Shaping a nanobody against DNA polymerase mu

The target is a domain of DNA polymerase mu, a mammalian enzyme that helps repair double-strand breaks in DNA. The site is a helical surface where greasy side chains lie among polar and charged ones.

Target sequence: GTPPSTRFPGVAIYLVEPRMGRSRRAFLTGLARSKGFRVLDACSSEATHVVMEETSAEEAVSWQERRMAAAPPGCTPPALLDISWLTESLGAGQPVPVECRHRLE

Starting nanobody sequence: QVQLQESGGGLVQAGGSLRLSCAGSGRLYGLDIMAWFRQAPGKEREFVSSITKSDGKTVYRDSVKGRFTIARDNAANAVYLQMNSLKPEDTAVYYCAALQVRTSEYYWGQGTQVTVSS

The two are predicted to dock like this:
């Protein structure tokens, strides 16, 4: 079938798996795509919003350092966000502004 | 704890209809989004439909638009899926799901089998 249209330019979401679990990630991905969000299947330099659950600032920074080591030069690092940014955006049906409470770092 | 229970699945001929129900038990206040997903054998669980409590907005997977209708009973914290013009490719286990936005808690039901024979 045809890929769903995305509605929010500049928002490309990657959901980090280890703490989230397969069922929850599938639920959030399916719901987000249905509302017009672009959700990436794999981590790539296109990601703008990286969403993690139950992840410390130290863990988030370590994850990003490993990713940036493999990324092409000049890539803009994504926002590293708690799951609450995503669930609030889903409730609103559009991306909510990123607040300090959403940031992992 | 919140528990979701689906009912209404079964065997139906192509072109037929079924109505799935999902009722919750436990503390069900604050379920902001309720949804249906399905999983066919050998496939990943896929989104079917959702309804948002705050504004009543509904969303459907493209392949079910015009055939399936999601509805919510706010008083009962229950959700229904009316499935019309059923096709063999709709055969799957159907799962009810819910999200509480404030806590980021989510819930799955146990699933109900829908089988559409040709």
């Amino acid at each position: 079938g045809t890929p769903p249209s995305t509605r929010f330019p500049g928002v490309a979401i990657y959901l980090v798996e280890p703490r989230m679990g397969r069922s929850r990630r599938a639920f959030l991905t399916g719901l987000a795509r249905s509302k017009g969000f672009r959700v990436l299947d794999a981590c790539s330099s296109e990601a703008t919003h990286v969403v993690m659950e139950e992840t410390s600032a130290e863990e988030a920074v370590s994850w990003q350092e490993r990713r940036m080591a493999a990324a092409p030069p000049g890539c803009t690092p994504p926002a590293l966000l708690d799951i609450s940014w995503l669930t609030e955006s889903l409730g609103a049906g559009q991306p909510v502004p990123v607040e300090c409470r959403h940031r992992l770092e | 704890q919140v528990q979701l229970q689906e009912s209404g699945g079964g065997l139906v001929q192509a072109g037929g209809s079924l109505r799935l129900s999902c009722a919750g038990s436990g503390r069900l206040y604050g379920l902001d989004i309720m949804a249906w997903f399905r999983q066919a054998p050998g496939k990943e669980r896929e989104f079917v439909s959702s309804i948002t409590k705050s504004d009543g907005k509904t969303v459907y997977r493209d392949s079910v638009k015009g055939r399936f209708t999601i509805a919510r009973d706010n008083a009962a914290n229950a959700v229904y899926l009316q499935m019309n013009s059923l096709k063999p490719e709709d055969t799957a286990v159907y799962y009810c799901a819910a999200l509480q936005v404030r806590t980021s808690e989510y819930y799955w039901g146990q699933g109900t089998q829908v089988t559409v024979s040709s």

Everything here is computed: the structures are predictions, and a model's assessment of each interface, with no assay behind it, decides each outcome. Residues are numbered sequentially along each chain, not by an antibody scheme.

At the start, the nanobody's CDR3 loop runs across the target's Arg24, Phe27, Thr87, Glu88 and Leu90, while CDR1 reaches the target's Leu31 and CDR2 its Ser34 and Lys35. The nanobody's framework joins in, with Phe37 and Trp108 against the target's Phe27. Each step makes substitutions in the best nanobody so far, called the reference, and compares the variant with it.

The first step combines V59N, A97S, V101K and S104T, and it is worth a look because it is predicted to impair binding severely. In the reference, the binder's Val59 rests on the target's Ser34, Ala97 on its Phe27, and Val101 on its Thr87 and Glu88, while the binder's Ser104 hydrogen bonds to Arg24 and Thr87. The variant cannot be placed with confidence. Making several nonpolar contacts polar may be the trouble, but no one substitution can be blamed.

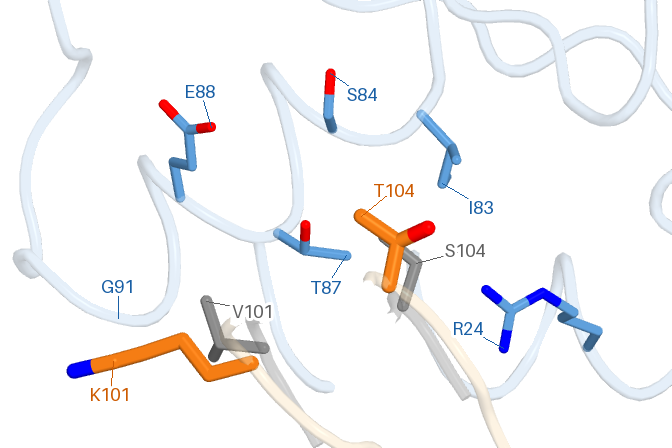
S104T and V101K near the target's Arg24, Thr87 and Glu88, with old side chains in gray, new ones in orange and target residues in blue. Here and below, any dashes link polar atoms that lie close in one sampled model; the text counts only contacts that most of the models share.

Next, the T52P variant is predicted to be a better binder than the reference. The binder's Thr52, in CDR2, hydrogen bonds to the target's Lys35, whereas proline makes no lasting contact. The contacts do not explain the gain, though proline's rigid ring might favor a useful loop shape. T52P enters the reference.

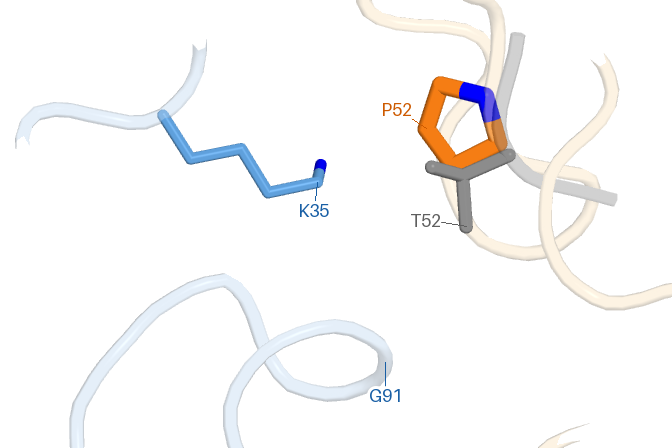
T52P with the target's Lys35 and Gly91.

With V59L, there is reason to expect weaker binding. The binder's Val59 touches the target's Ser34, and the longer leucine reaches Lys35 as well. More contact is not necessarily better, and extra hydrocarbon may be a poor match for these polar neighbors. Valine stays.

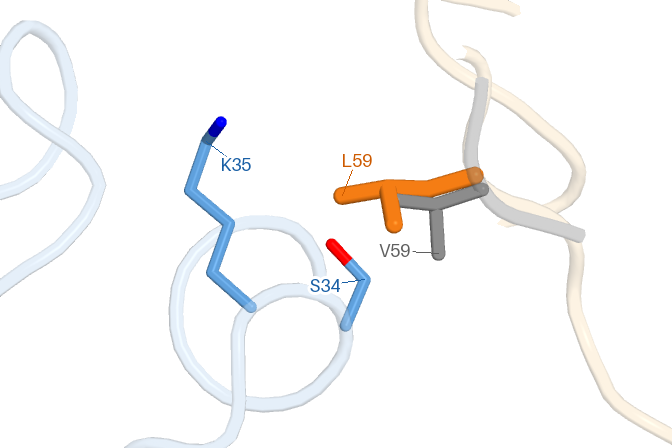
V59L beside the target's Ser34 and Lys35.

Set V101A against the reference, and the predicted advantage goes to the reference by a wide margin. The binder's Val101, in CDR3, lies against the target's Thr87 and Glu88. Alanine lacks valine's two methyl branches, and the model no longer settles on a pose, which suggests that this small piece of packing helps seat the loop.

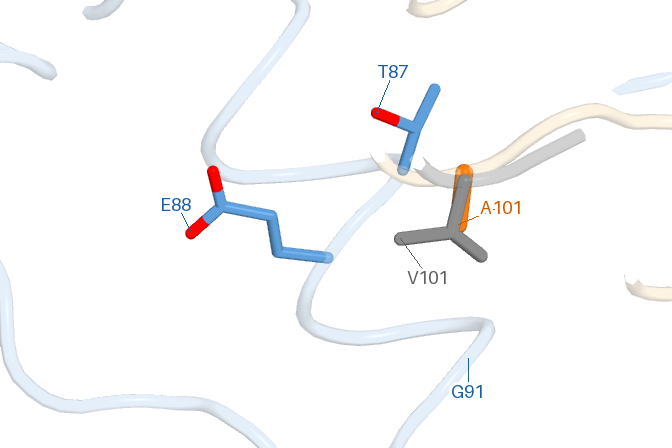
V101A with the target's Thr87, Glu88 and Gly91.

The Y106M variant shows better predicted binding. The binder's Tyr106 lies against the target's Arg24 and Phe27, and methionine keeps both while also reaching Leu28. A flexible, nonpolar chain may follow this surface more closely than a flat ring can. Elsewhere, the binder's Glu44 gains a salt bridge to the target's Arg22, which could contribute too. Y106M is carried forward.

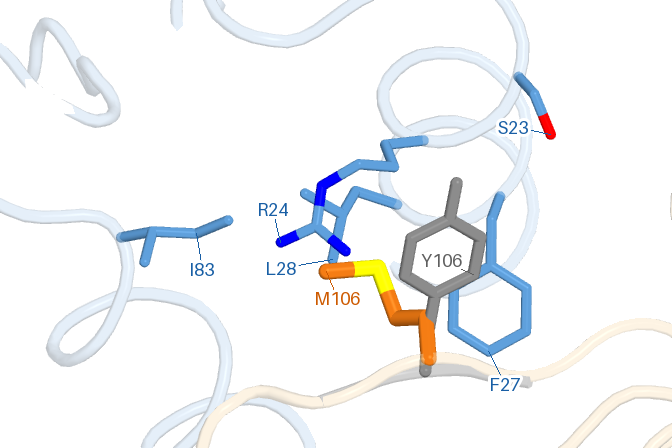
Y106M among the target's Arg24, Phe27 and Leu28.

The combination of P52T, D55N, V59T and S104A is worth attention because it improves modelled binding. The binder's restored Thr52 hydrogen bonds to the target's Lys35 again. Thr59, about the size of valine, keeps the contact with the target's Ser34 and adds a hydrogen bond to it. Ala104 gives up serine's hold on the target's Thr87, but touches Ile83 and forms a backbone hydrogen bond with Arg24. Binder position 55 makes no steady contact before or after.

Other contacts shift too. The binder's Val101 gains a backbone hydrogen bond to the target's Thr87, while the Glu44 salt bridge disappears, Leu99 leaves the target's Leu90, and Met106 leaves its Leu28. The credit belongs to the set as a whole, and all four substitutions enter the reference.

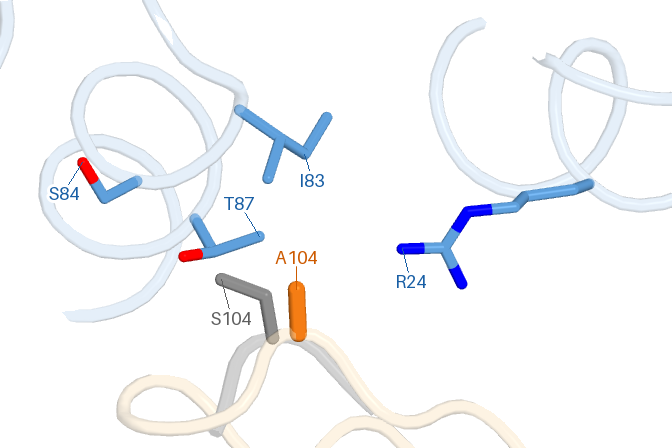
S104A with the target's Arg24, Ile83 and Thr87.

A variant carrying I33V, S54T, T59I and L99F is predicted to be a far worse binder than the reference, and it has no reliable pose. In the reference, the binder's Ile33 touches the target's Leu31 and Leu90, Leu99 meets its Phe27 and Thr87, and Ser54 only grazes its Gly91. The substitutions shrink one nonpolar contact, enlarge another and remove the hydroxyl that bonds Thr59 to the target's Ser34. Any of these could matter.

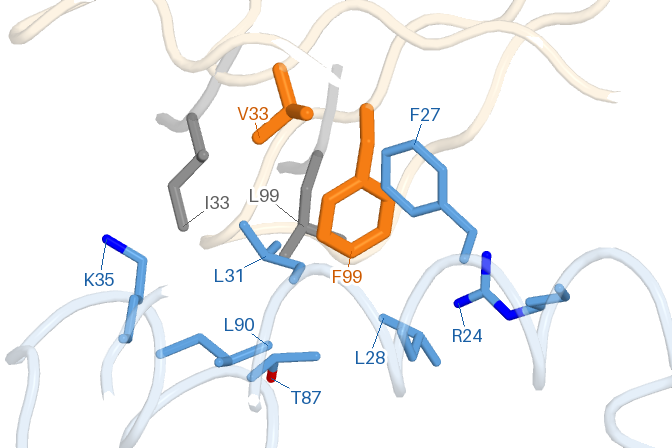
L99F and I33V near the target's Phe27, Leu31, Thr87 and Leu90.

Together, S50D, T52W, T59R and A104I can be expected to make binding much weaker. Again the model finds no convincing arrangement. The binder's Ser50, Thr52 and Thr59 are small residues near the target's Ser34 and Lys35, and Ala104 sits against its Ile83. Every replacement is larger and two bring charge, so crowding is a plausible but unproven cause.

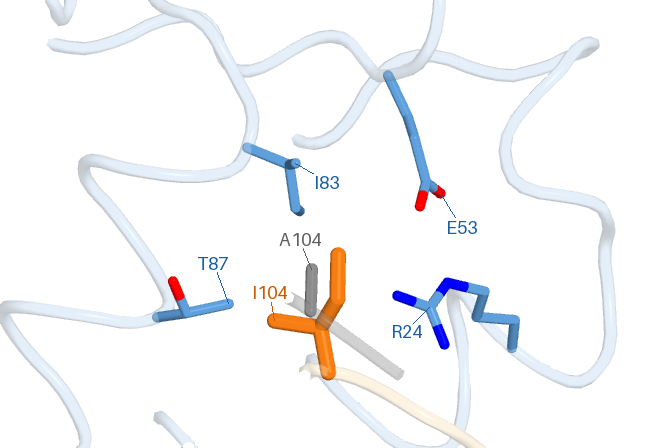
A104I with the target's Arg24, Glu53, Ile83 and Thr87.

Comparing I33V, T52H, T59S and A98S as a group with the reference gives the reference a large predicted advantage. The binder's His52 keeps the hydrogen bond to the target's Lys35 and adds bonds to the backbone of Leu90 and Gly91. However, Val33 holds only the target's Leu31, losing Leu90, and Ser59 merely skims Ser34 and Lys35. Binder position 98 brushes the target's Phe27 either way. The new hydrogen bonds apparently fail to offset the lost contacts, although the individual effects cannot be separated.

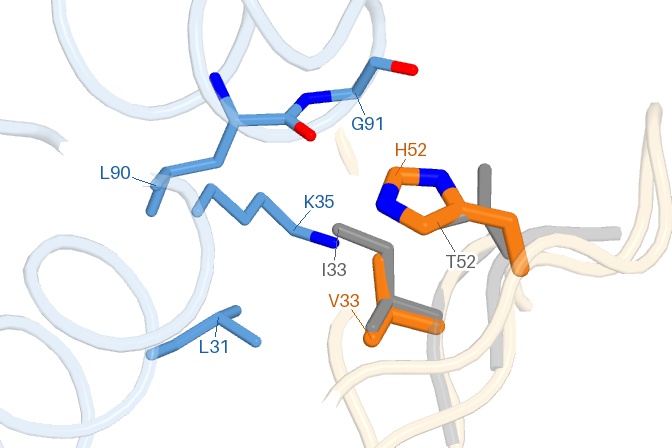
T52H and I33V with the target's Leu31, Lys35, Leu90 and Gly91.

The T59D variant shows essentially unchanged binding in the model. Aspartate at binder position 59 still touches the target's Ser34, but exchanges threonine's hydrogen bond for a salt bridge with Lys35. That looks like an even trade, perhaps because water competes for charges at the surface. The reference keeps threonine.

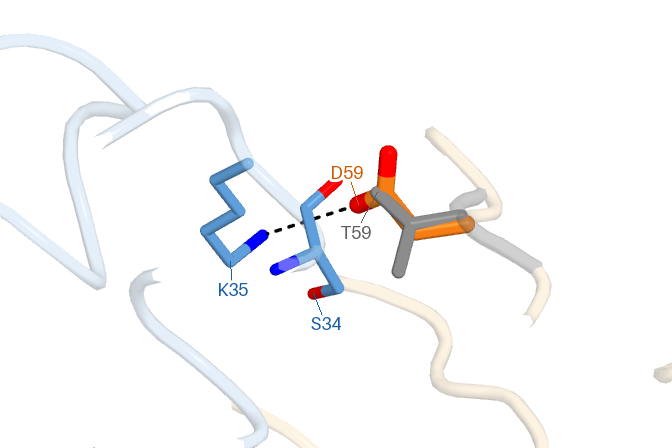
T59D beside the target's Ser34 and Lys35.

V101A, now tried in the updated reference, merits a second look because it sharply impairs predicted binding. This time there is a pose to inspect. The binder's Ala101 retains the backbone hydrogen bond to the target's Thr87, but loses the packing against Thr87 and Glu88. The binder's Leu99 and Met106 regain the target's Leu90 and Leu28, respectively, without rescuing the design. Valine's side chain appears to supply something the backbone bond cannot.

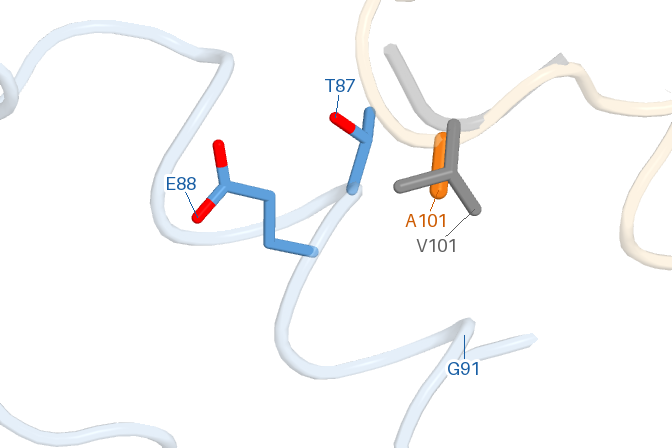
V101A next to the target's Thr87, Glu88 and Gly91.

With I33D, S54N, T59K and A98T, the variant is modelled as a much poorer binder than the reference, and its placement is uncertain. The binder's Ile33 contact with the target's Leu31 and Leu90 would put an aspartate against hydrocarbon, and Lys59 would bring positive charge near the target's Lys35. Both are chemically unfavorable, but neither is isolated from the changes at binder positions 54 and 98, which scarcely reach the target.

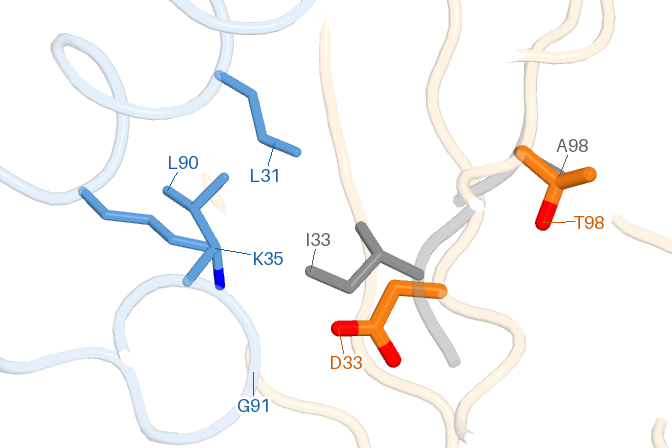
I33D and A98T, laid onto the earlier design's pose, with the target's Leu31, Lys35, Leu90 and Gly91.

There is reason to expect that I33W makes binding far weaker. The binder's Ile33 fits against the target's Leu31 and Leu90, and with tryptophan no dependable pose emerges. Since the position remains hydrophobic, the likely problem is that the broad double ring is too large or the wrong shape.

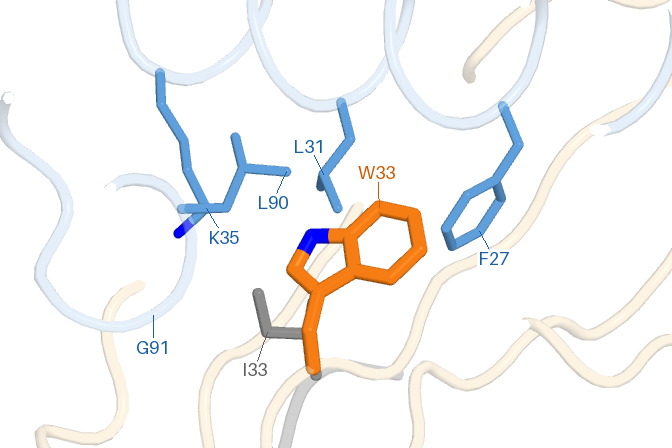
I33W, laid onto the earlier design's pose, with the target's Phe27, Leu31 and Leu90.

Between L99T and the reference, the predictions strongly favor the reference. The binder's Leu99 spans the target's Phe27 and Thr87, while the threonine variant cannot be docked convincingly. Shorter and more polar, threonine probably fails to cover this partly aromatic surface.

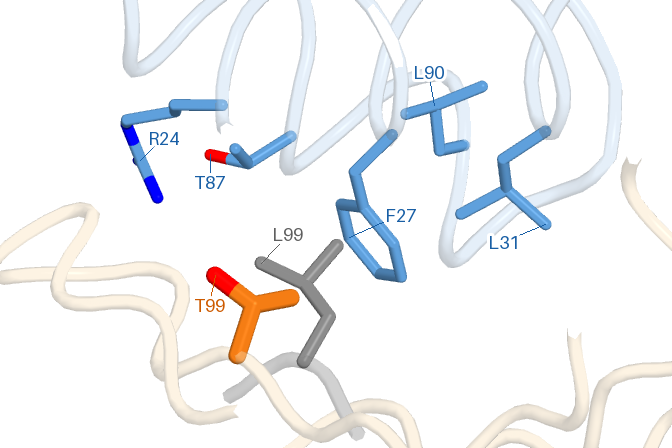
L99T with the target's Phe27, Leu31, Thr87 and Leu90.

The L31I variant shows about the same predicted binding as the reference. This is the binder's own Leu31, in CDR1, and neither it nor isoleucine makes steady contact with the target. A conservative swap outside the interface has little to alter, and leucine remains.

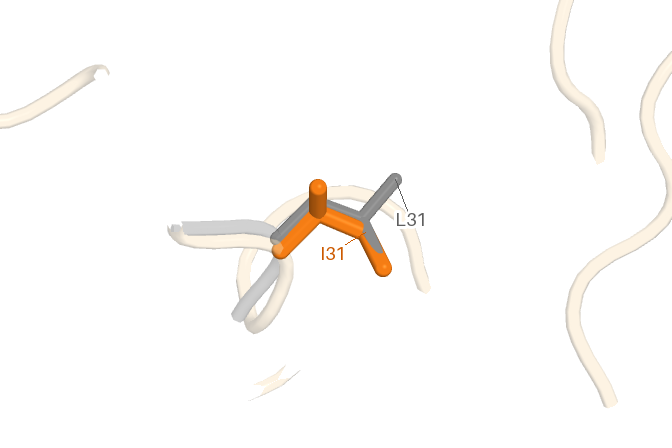
L31I, with no target residue close enough to be drawn.

The set T52D, T59Y, L99D and A104I is instructive because it greatly impairs computed binding. No trustworthy pose results. The binder gives up the threonines that hydrogen bond to the target's Lys35 and Ser34, adds bulk near its Ile83, and replaces the leucine against its Phe27 with a charge. Asp99 is a natural suspect given the L99T result, but the other substitutions may share the blame.

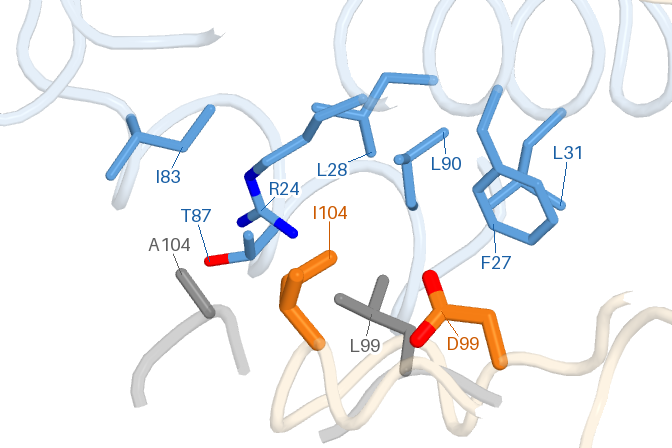
A104I and L99D near the target's Arg24, Phe27, Ile83 and Thr87.

The V101S variant is predicted to be a worse binder than the reference. Like alanine, serine at binder position 101 keeps the backbone hydrogen bond to the target's Thr87 and loses valine's packing against Thr87 and Glu88. The binder's Leu99 picks up the target's Leu90, and Ala104 its Thr87. The loss is smaller than with alanine, for reasons the contacts leave unclear, but both results point to the value of valine's branches.

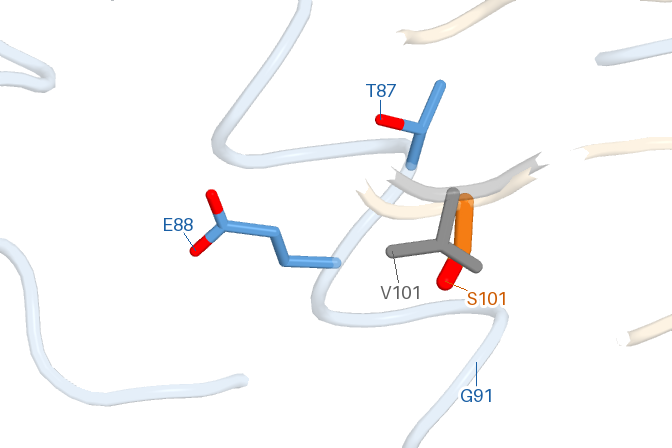
V101S with the target's Thr87, Glu88 and Gly91.

The best design overall differs from the start by D55N, V59T, S104A and Y106M, with position 52 back at threonine. It is predicted to bind far better than the starting nanobody, and the model is confident in its interface.

Final nanobody sequence: QVQLQESGGGLVQAGGSLRLSCAGSGRLYGLDIMAWFRQAPGKEREFVSSITKSNGKTTYRDSVKGRFTIARDNAANAVYLQMNSLKPEDTAVYYCAALQVRTAEMYWGQGTQVTVSS

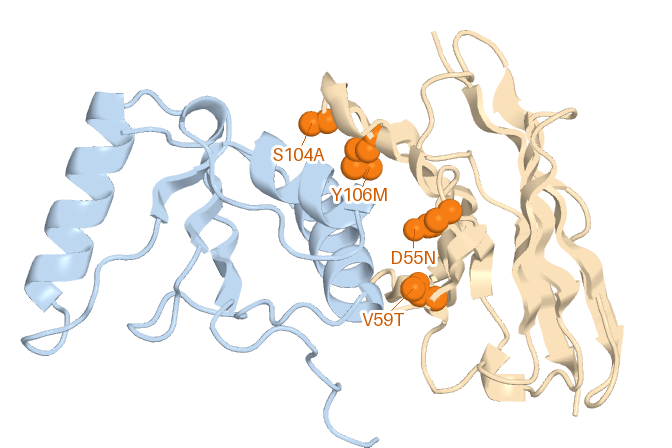
The whole final complex, with the target in pale blue, the binder in pale orange and side chains that differ from the start as orange spheres.

For this target, the predictions favor a closely fitted nonpolar core. The binder's Phe37, Ala97, Leu99, Met106 and Trp108 gather around the target's Phe27, while Ile33 and Phe47 cover its Leu31. Single substitutions support a medium aliphatic side chain at binder position 33, leucine at 99, branched valine at 101 against the target's Thr87 and Glu88, and methionine over tyrosine at 106. Alanine at 104 sits well by the target's Ile83, though it is never tested alone.

Beside the target's Ser34 and Lys35, the predictions favor compact side chains. Threonine and aspartate do about equally well at binder position 59, and both threonine and proline appear in improved designs at 52, so the hydrogen bond there seems optional. The changes to avoid are a bulky ring at binder position 33, a short polar residue at 99, a smaller side chain at 101 and leucine at 59. Charges in the nonpolar core also look risky, though that evidence comes only from combined substitutions.